# Fitting a nanobody to coenzyme PQQ synthesis D

The surface this nanobody covers on coenzyme PQQ synthesis D, from Gloeothece, is built largely from strands. Target residues Y12, F14 and L17 form a hydrophobic patch beside the acidic E15. Target T27 to I30 offer backbone groups for hydrogen bonding, and a nearby helix presents E73, I74, Y77 and R81.

The target sequence, possibly a single domain of the protein, is: MLFKFRSDIKLYKFEDLGIVLDETKETCYILNQTATWLLSMMSEFVTLEDLSTLAKQKYQTETKDNIFFEIQEIMRYLSERNIIEVKFCGD

The starting nanobody is: QVQLVESGGGSVQAGGSLRLSCAASGQTSNIHVMGWFRQAPGKEREGVAALDTGSGKTYYADSVKGRFTVSLDNAKNTVYLQMNSLKPEDTALYYCAALRPIEPHPYGQEFETYWGQGTQVTVSA

Here is the predicted structure of the unmutated complex.
């Protein structure tokens, strides 16, 4: 599975504040710091393994697999809100 | 409903200063974030500054940090953008936005978004 930030909506970053805005809607999202960072790593299609590797380097959390679980939870959150695209290999 | 009215735009030479205002009216009691965005002709809209109305914490885009200051007057429901050391690349239509919370979540919060009409800032070399 591959994941990408939607190209038709915008992430606005103000220091550690991330605002996701679709100009066609009257709503937006303010993301926490980890979700904002993950989203900024998805300018092109990436795998969960790619994101997990980057997150381990960034947050230096290597002793347990909790970083992978946390990434999956954030990716579920972003997907449910249609903030990211999901692509299956061979599509 | 929330109405936002920007003012204070105009023309200034590089190095000059301007102060933008954004007055909020209507159902303003639950506005948690107010911010400034800008869009130059032929470019995508970009964020400039934001303010958390409860804590007073401010946030800035890298391109304006140290030059621009966002502040709030609670008595007037008005947010300000003090713009100093203006550059030609600051030329844009400046929009005020107000965010009212809908649903919290540990990874993010959803907001209703209200926009003003915009005020033009032009910085000549």
């Amino acid at each position: 599975m591959l994941f990408k930030f939607r190209s038709d909506i915008k992430l606005y970053k103000f220091e550690d504040l991330g605002i996701v805005l679709d100009e066609t809607k009257e709503t937006c999202y303010i993301l926490n710091q980890t979700a904002t960072w993950l989203l900024s790593m998805m300018s092109e299609f990436v795998t969960l393994e790619d994101l997990s590797t980057l997150a381990k380097q960034k947050y230096q959390t290597e002793t347990k697999d909790n970083i992978f679980f946390e990434i999956q939870e954030i990716m579920r959150y972003l997907s449910e809100r249609n903030i990211i695209e999901v692509k299956f290999c061979g599509d | 409903q929330v109405q936002l009215v920007e003012s204070g735009g105009g023309s200034v030479q590089a190095g000059g200063s301007l102060r933008l205002s954004c007055a909020a009216s209507g159902q303003t009691s639950n506005i948690h974030v107010m911010g400034w965005f800008r869009q130059a002709p032929g470019k995508e809209r970009e964020g400039v500054a934001a303010l958390d109305t409860g804590s007073g914490k401010t946030y800035y885009a890298d391109s304006v940090k140290g030059r621009f200051t966002v502040s709030l007057d609670n008595a007037k429901n008005t947010v300000y953008l003090q713009m100093n050391s203006l550059k030609p690349e600051d030329t844009a239509l400046y929009y005020c936005a107000a965010l009212r919370p809908i649903e919290p979540h540990p990874y993010g919060q959803e907001f209703e978004t209200y926009w003003g009409q915009g005020t033009q800032v032009t910085v000549s070399a």

Every binding label here comes from computed structures and computed outcomes, with no experimental measurement behind it. Residues are numbered sequentially along each chain, without an antibody numbering scheme. Each variant is made from, and compared with, the best design so far, called the parent.

## CDR2 and the middle of CDR3

What happens when the binder takes Y59->M/Y107->L/G108->P?

Result: Predicted affinity is lower. In the parent, binder Y107 rests against target E73, I74 and Y77 and shares a backbone hydrogen bond with N32. Neither L107 nor P108 holds a lasting contact, while binder M59 trades target F14 for D16. Proline may distort the loop, but the changes cannot be judged separately.

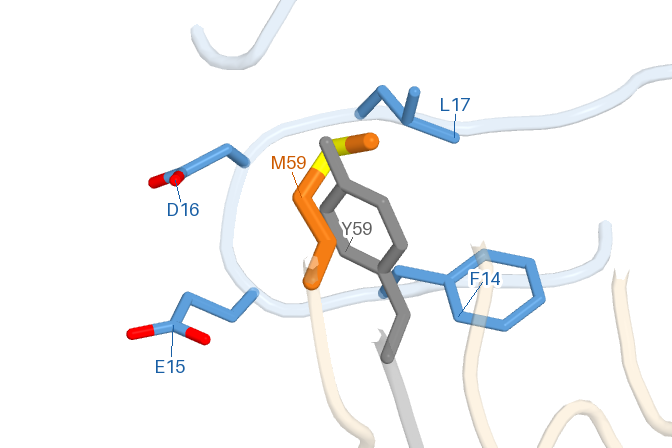
Y59->M is shown with the old side chain in gray, the new one in orange, and target F14, E15, D16 and L17 in blue. In every panel, a dashed line is a polar contact in that particular model; only those that persist from model to model count as bonds in the text.

How does T58->N, in CDR2, fare?

Result: The change is predicted to be tolerated, and the parent stays. Threonine only grazes target E15 and asparagine has no consistent partner, so little seems to be at stake in this polar swap.

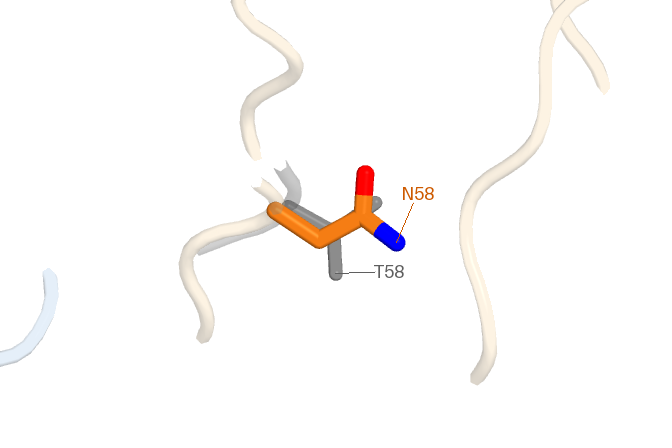
T58->N is shown, with no target residue near enough to draw.

What does I102->Y do in CDR3?

Result: It is predicted to destabilize the complex severely. Isoleucine brushes target T27, whereas tyrosine finds no regular contact, and the backbone of binder Y60 loses its hydrogen bond to target E15. These small differences do not explain so large a drop.

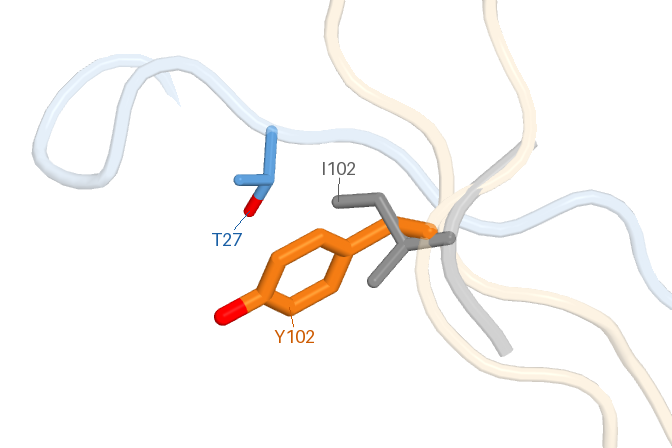
I102->Y appears with target T27.

What about T58->D/H105->D/Y107->H?

Result: The combination is computed to be unfavorable. Binder positions 105 and 107 both leave target Y77, with H107 moving to target E80 and R81. Backbone bonds to target I30 and N32 disappear too, and new contacts elsewhere apparently fail to compensate for the displaced loop.

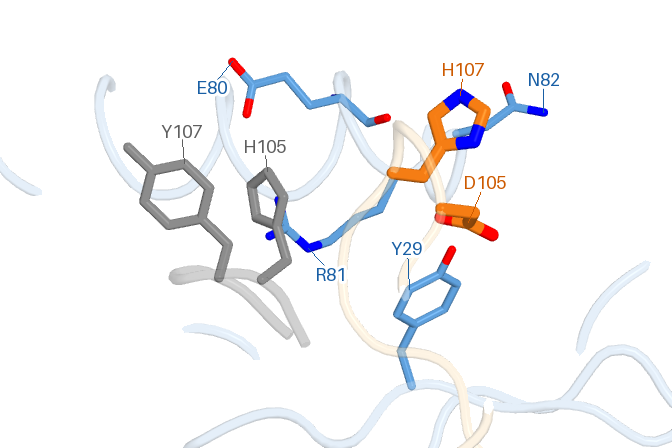
Y107->H and H105->D appear with target Y29, E80, R81 and N82, the old binder overlaid on the new pose.

How does the complex respond to A50->G/L99->I/P106->S?

Result: Predicted affinity is much lower, and the binder cannot be placed reliably. In the parent, A50 sits near target F14 and L17, L99 lies against target C28 and I30, and the P106 backbone bonds to target N32. Added flexibility from glycine and serine is one possible cause.

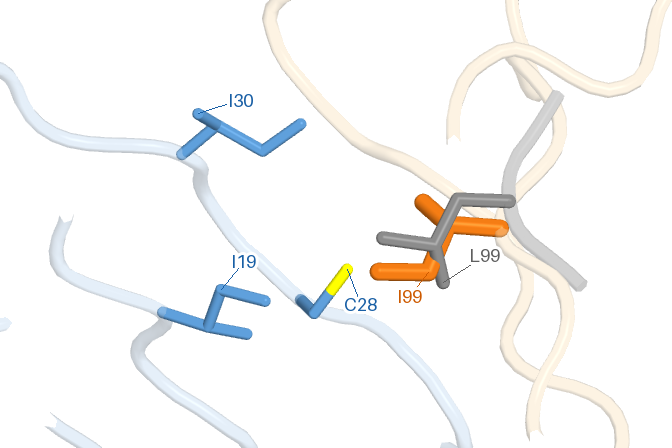
L99->I is drawn beside target I19, C28 and I30.

What does Y59->N do on its own?

Result: This change is predicted to be damaging. Asparagine still meets target F14 and L17 and adds a hydrogen bond to the D16 backbone. However, binder F37 loses target F14, and binder Y60 loses its bond to target E15. A small amide probably covers this hydrophobic patch less well than an aromatic ring.

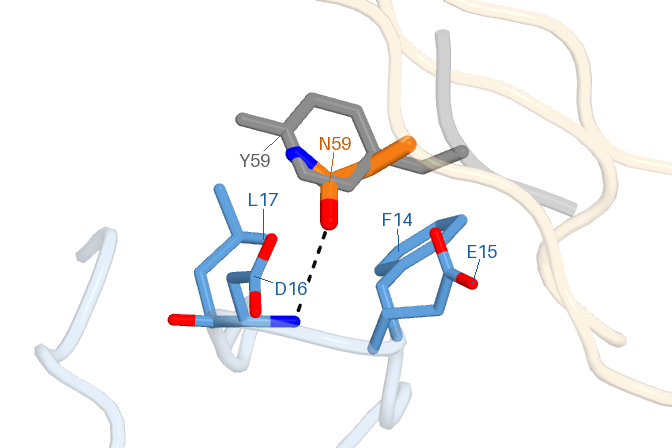
Y59->N is shown among target F14, E15, D16 and L17.

Where does Y107->S/E112->T/T113->Q lead?

Result: The set is computed to be strongly unfavorable. Binder S107 keeps target Y77 but gives up E73, I74 and the N32 backbone bond. Binder T112 remains peripheral, while Q113 adds hydrogen bonds to the backbone of target K25 and T27. Reduced coverage of the helix may outweigh these gains, though no change is isolated.

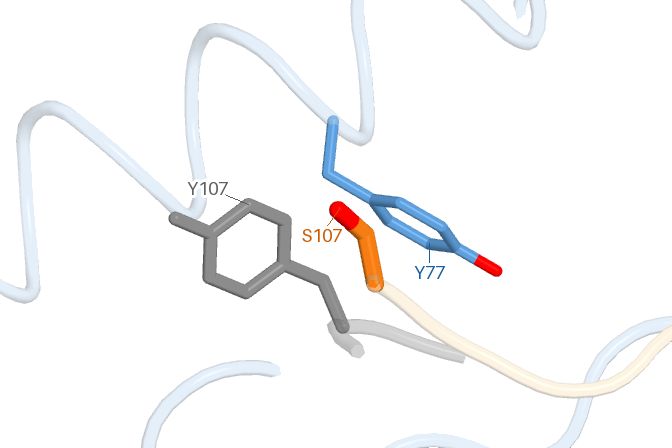
Y107->S appears with target Y77, the old binder overlaid on the new pose.

## Around CDR2 and the target's F14 patch

Does T53->V make a difference?

Result: Predicted affinity is essentially unchanged, and the parent is kept. Neither residue engages the target steadily, and their similar shapes probably leave CDR2 undisturbed.

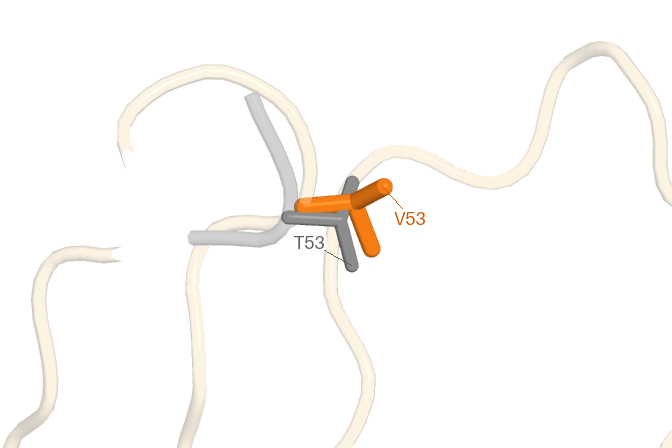
T53->V is shown without target residues, as none lies close enough.

What follows from Y59->K/G108->K/F111->D?

Result: Together they are predicted to be highly damaging, and no dependable bound arrangement emerges. Charges replace the binder rings that cover target F14 and L17 (Y59) and target I30 (F111), and a long side chain replaces a loop glycine. Any of these could contribute.

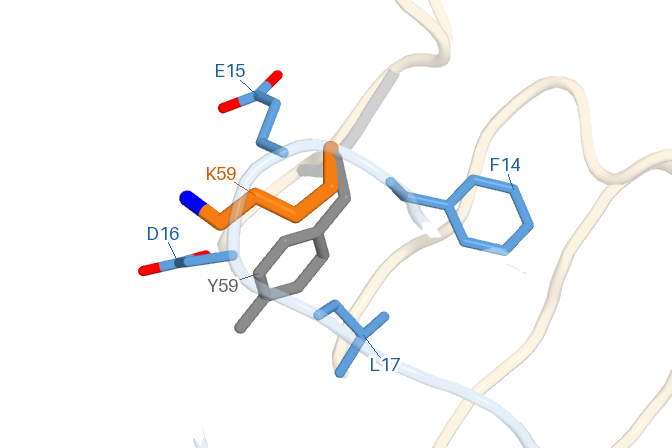
Y59->K appears with target F14, E15, D16 and L17, the variant overlaid on the earlier design's pose.

And what of Y59->E alone?

Result: Predicted affinity is far lower. Glutamate still reaches target F14 and L17 and bonds to the backbone of E15 and D16, but it brings negative charge close to those acidic residues. The same binder F37 and Y60 contacts vanish as with asparagine, so repulsion plausibly adds to the cost of losing the ring.

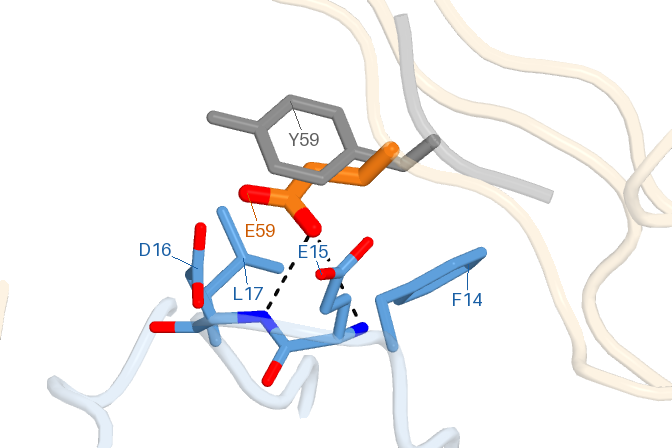
Y59->E is drawn with target F14, E15, D16 and L17.

## CDR3 along the target's strand and helix

What is the effect of T113->V, near the end of CDR3?

Result: It is computed to be neutral and is not carried forward. Valine keeps the backbone pairing with target E26 and adds contact with E26, T27 and C28. A bond between backbones needs no particular side chain, which may explain the indifference.

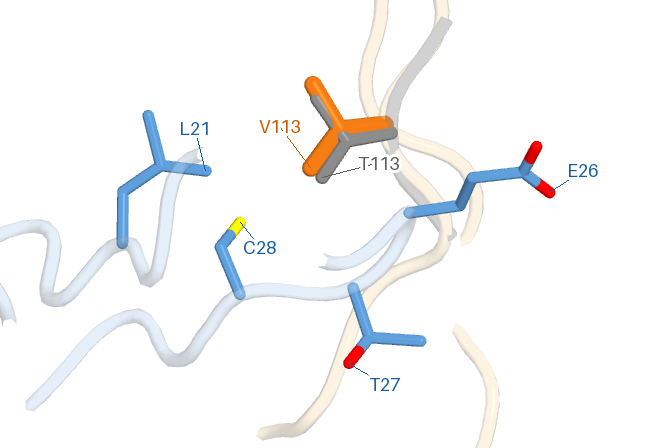
T113->V is shown with target L21, E26, T27 and C28.

How does Y107->D/F111->Y/E112->K compare with the parent?

Result: This variant is predicted to stabilize the complex and becomes the parent. Binder K112 forms a salt bridge with target E26, which the like-charged E112 only skimmed. Y111 preserves the contacts with target C28 and I30. Binder D107 leaves its helix site, bonding through its backbone to target R81 but lying near the acidic E80. The salt bridge is a plausible source of the gain, although it is not tested alone.

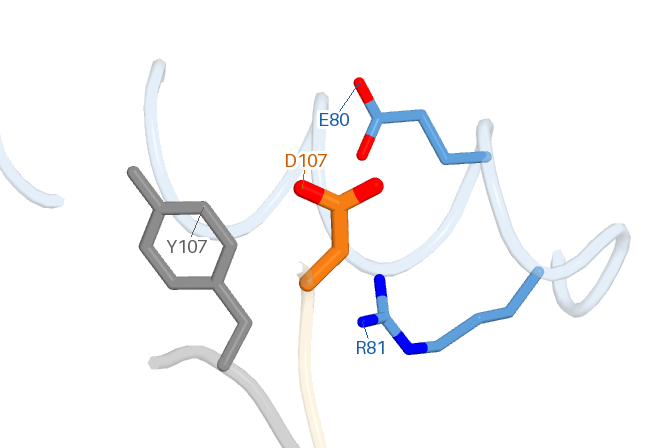
Y107->D appears with target E80 and R81, the old binder overlaid on the new pose.

What does D107->I do in this new parent?

Result: Predicted affinity is higher, so I107 is carried forward. Isoleucine settles against target E73, I74 and Y77 and restores the N32 backbone bond. Binder H105 returns to target Y77, and the backbones of P106 and G108 bond to target N32 and Y77, respectively. Replacing a repelled charge with a hydrophobic group appears to reseat the loop.

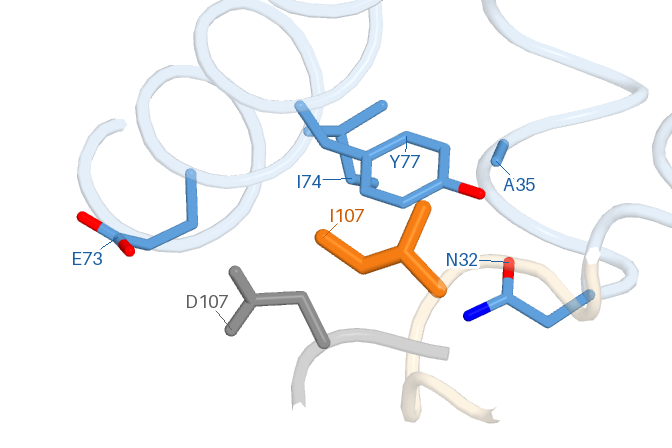
D107->I appears with target N32, A35, E73, I74 and Y77, the old binder overlaid on the new pose.

What happens next door with G108->Y?

Result: The change is computed to be very unfavorable. Tyrosine leans on target Y77 in place of glycine's backbone bond. Binder P106 and I107 lose their bonds to target N32, and I107 slips off target I74. The loop probably needs glycine's small size or backbone freedom here.

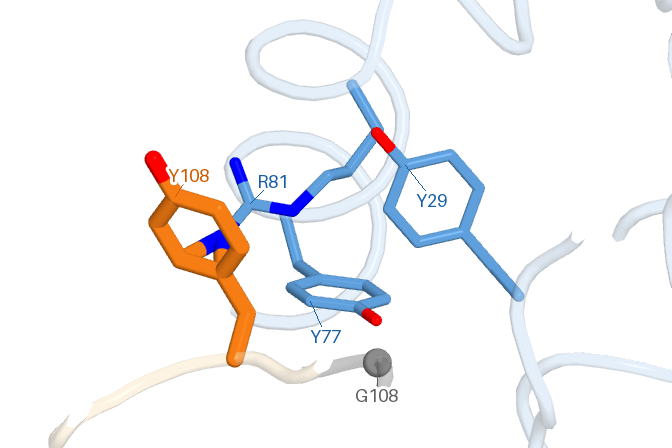
G108->Y appears with target Y29, Y77 and R81, the old binder overlaid on the new pose.

How does Q109->S turn out?

Result: Serine is predicted to be advantageous and joins the parent. Both residues pair with the backbone of target I30, so the contacts do not account for the improvement. A shorter side chain may simply be easier to accommodate.

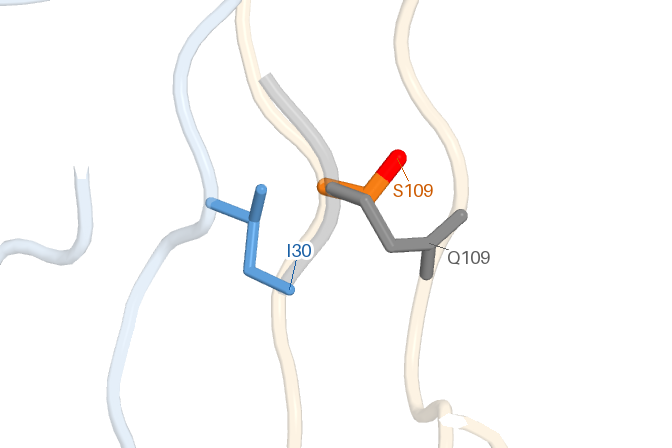
Q109->S is drawn beside target I30.

Does K112->R alter the picture?

Result: Predicted affinity is about the same, and lysine stays. Arginine maintains both the close contact and the salt bridge with target E26, suggesting that positive charge matters more than the group carrying it.

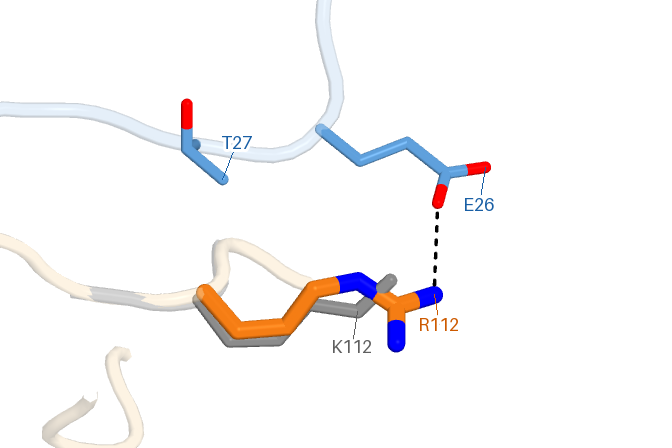
K112->R is shown with target E26 and T27.

## The surface around target C28 and I30

What comes of T58->I/L99->A/S109->R?

Result: These changes are predicted to destabilize the complex. Binder A99 no longer reaches target C28 and I30. Binder I58 stays at the fringe of target E15, and R109 retains the backbone bond to target I30. Lost hydrophobic contact at 99 is a likely cause, but removing serine at 109 may also matter.

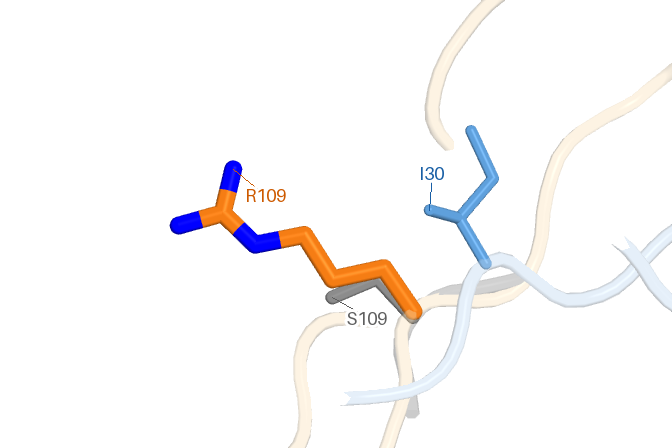
S109->R is drawn next to target I30.

How does the same site take L99->Y?

Result: Tyrosine is predicted to be tolerated, without displacing the parent. It keeps leucine's contacts with target C28 and I30 and also reaches I19. The site seems to have room for a ring, with no evident reward for it.

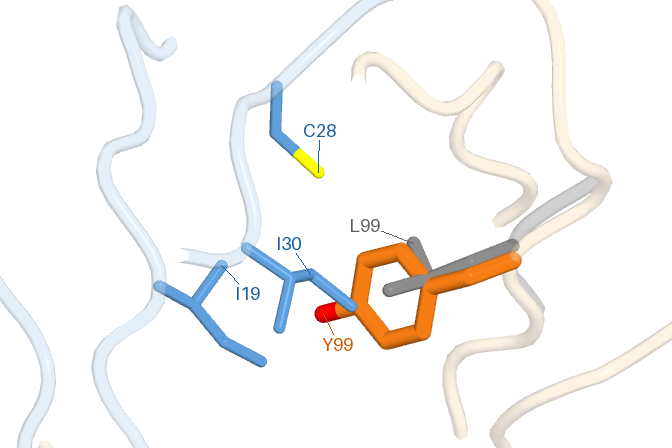
L99->Y is shown with target I19, C28 and I30.

## The whole interface

The best design carries Y107->I/Q109->S/F111->Y/E112->K. Its predicted affinity is much higher than that of the starting nanobody, and its interface is modelled with confidence.

Its sequence is: QVQLVESGGGSVQAGGSLRLSCAASGQTSNIHVMGWFRQAPGKEREGVAALDTGSGKTYYADSVKGRFTVSLDNAKNTVYLQMNSLKPEDTALYYCAALRPIEPHPIGSEYKTYWGQGTQVTVSA

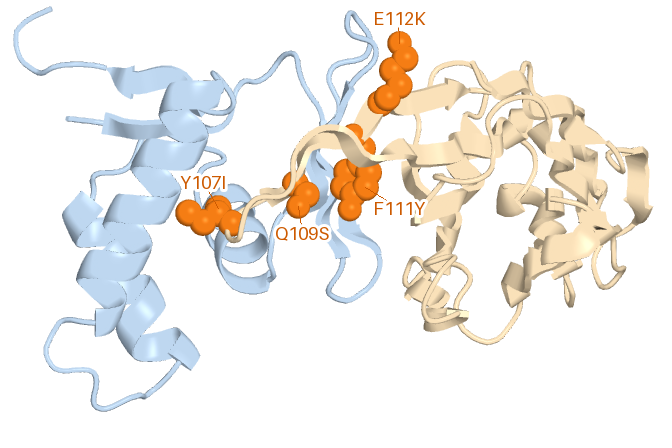
The final complex shows the target in pale blue and the binder in pale orange, with side chains that differ from the start as orange spheres.

The predictions favor a CDR3 whose backbone pairs with the target: binder 107 with target N32, 109 with I30, 111 with C28 and 113 with E26. Along this stretch they favor isoleucine at 107 against the helix, glycine at 108 and a small serine at 109. The best design also has an aromatic ring at 111 over target I30 and a positive charge at 112 facing target E26, where lysine and arginine serve alike. At binder 99, either leucine or tyrosine supplies hydrophobic cover for target C28 and I30.

On the other side, the predictions favor keeping binder Y59 over target F14 and L17. Framework residues, never varied here, complete the modelled interface: binder F37 and W115 cover hydrophobic surface, while E44, R45 and K65 form salt bridges with target K10, E23 and E15, respectively.

The predictions argue against acidic side chains at binder 59 or 107, and against tyrosine at 102 or 108. They also give little reason to pursue an extra hydrogen bond or ring contact when it costs existing hydrophobic coverage or backbone pairing.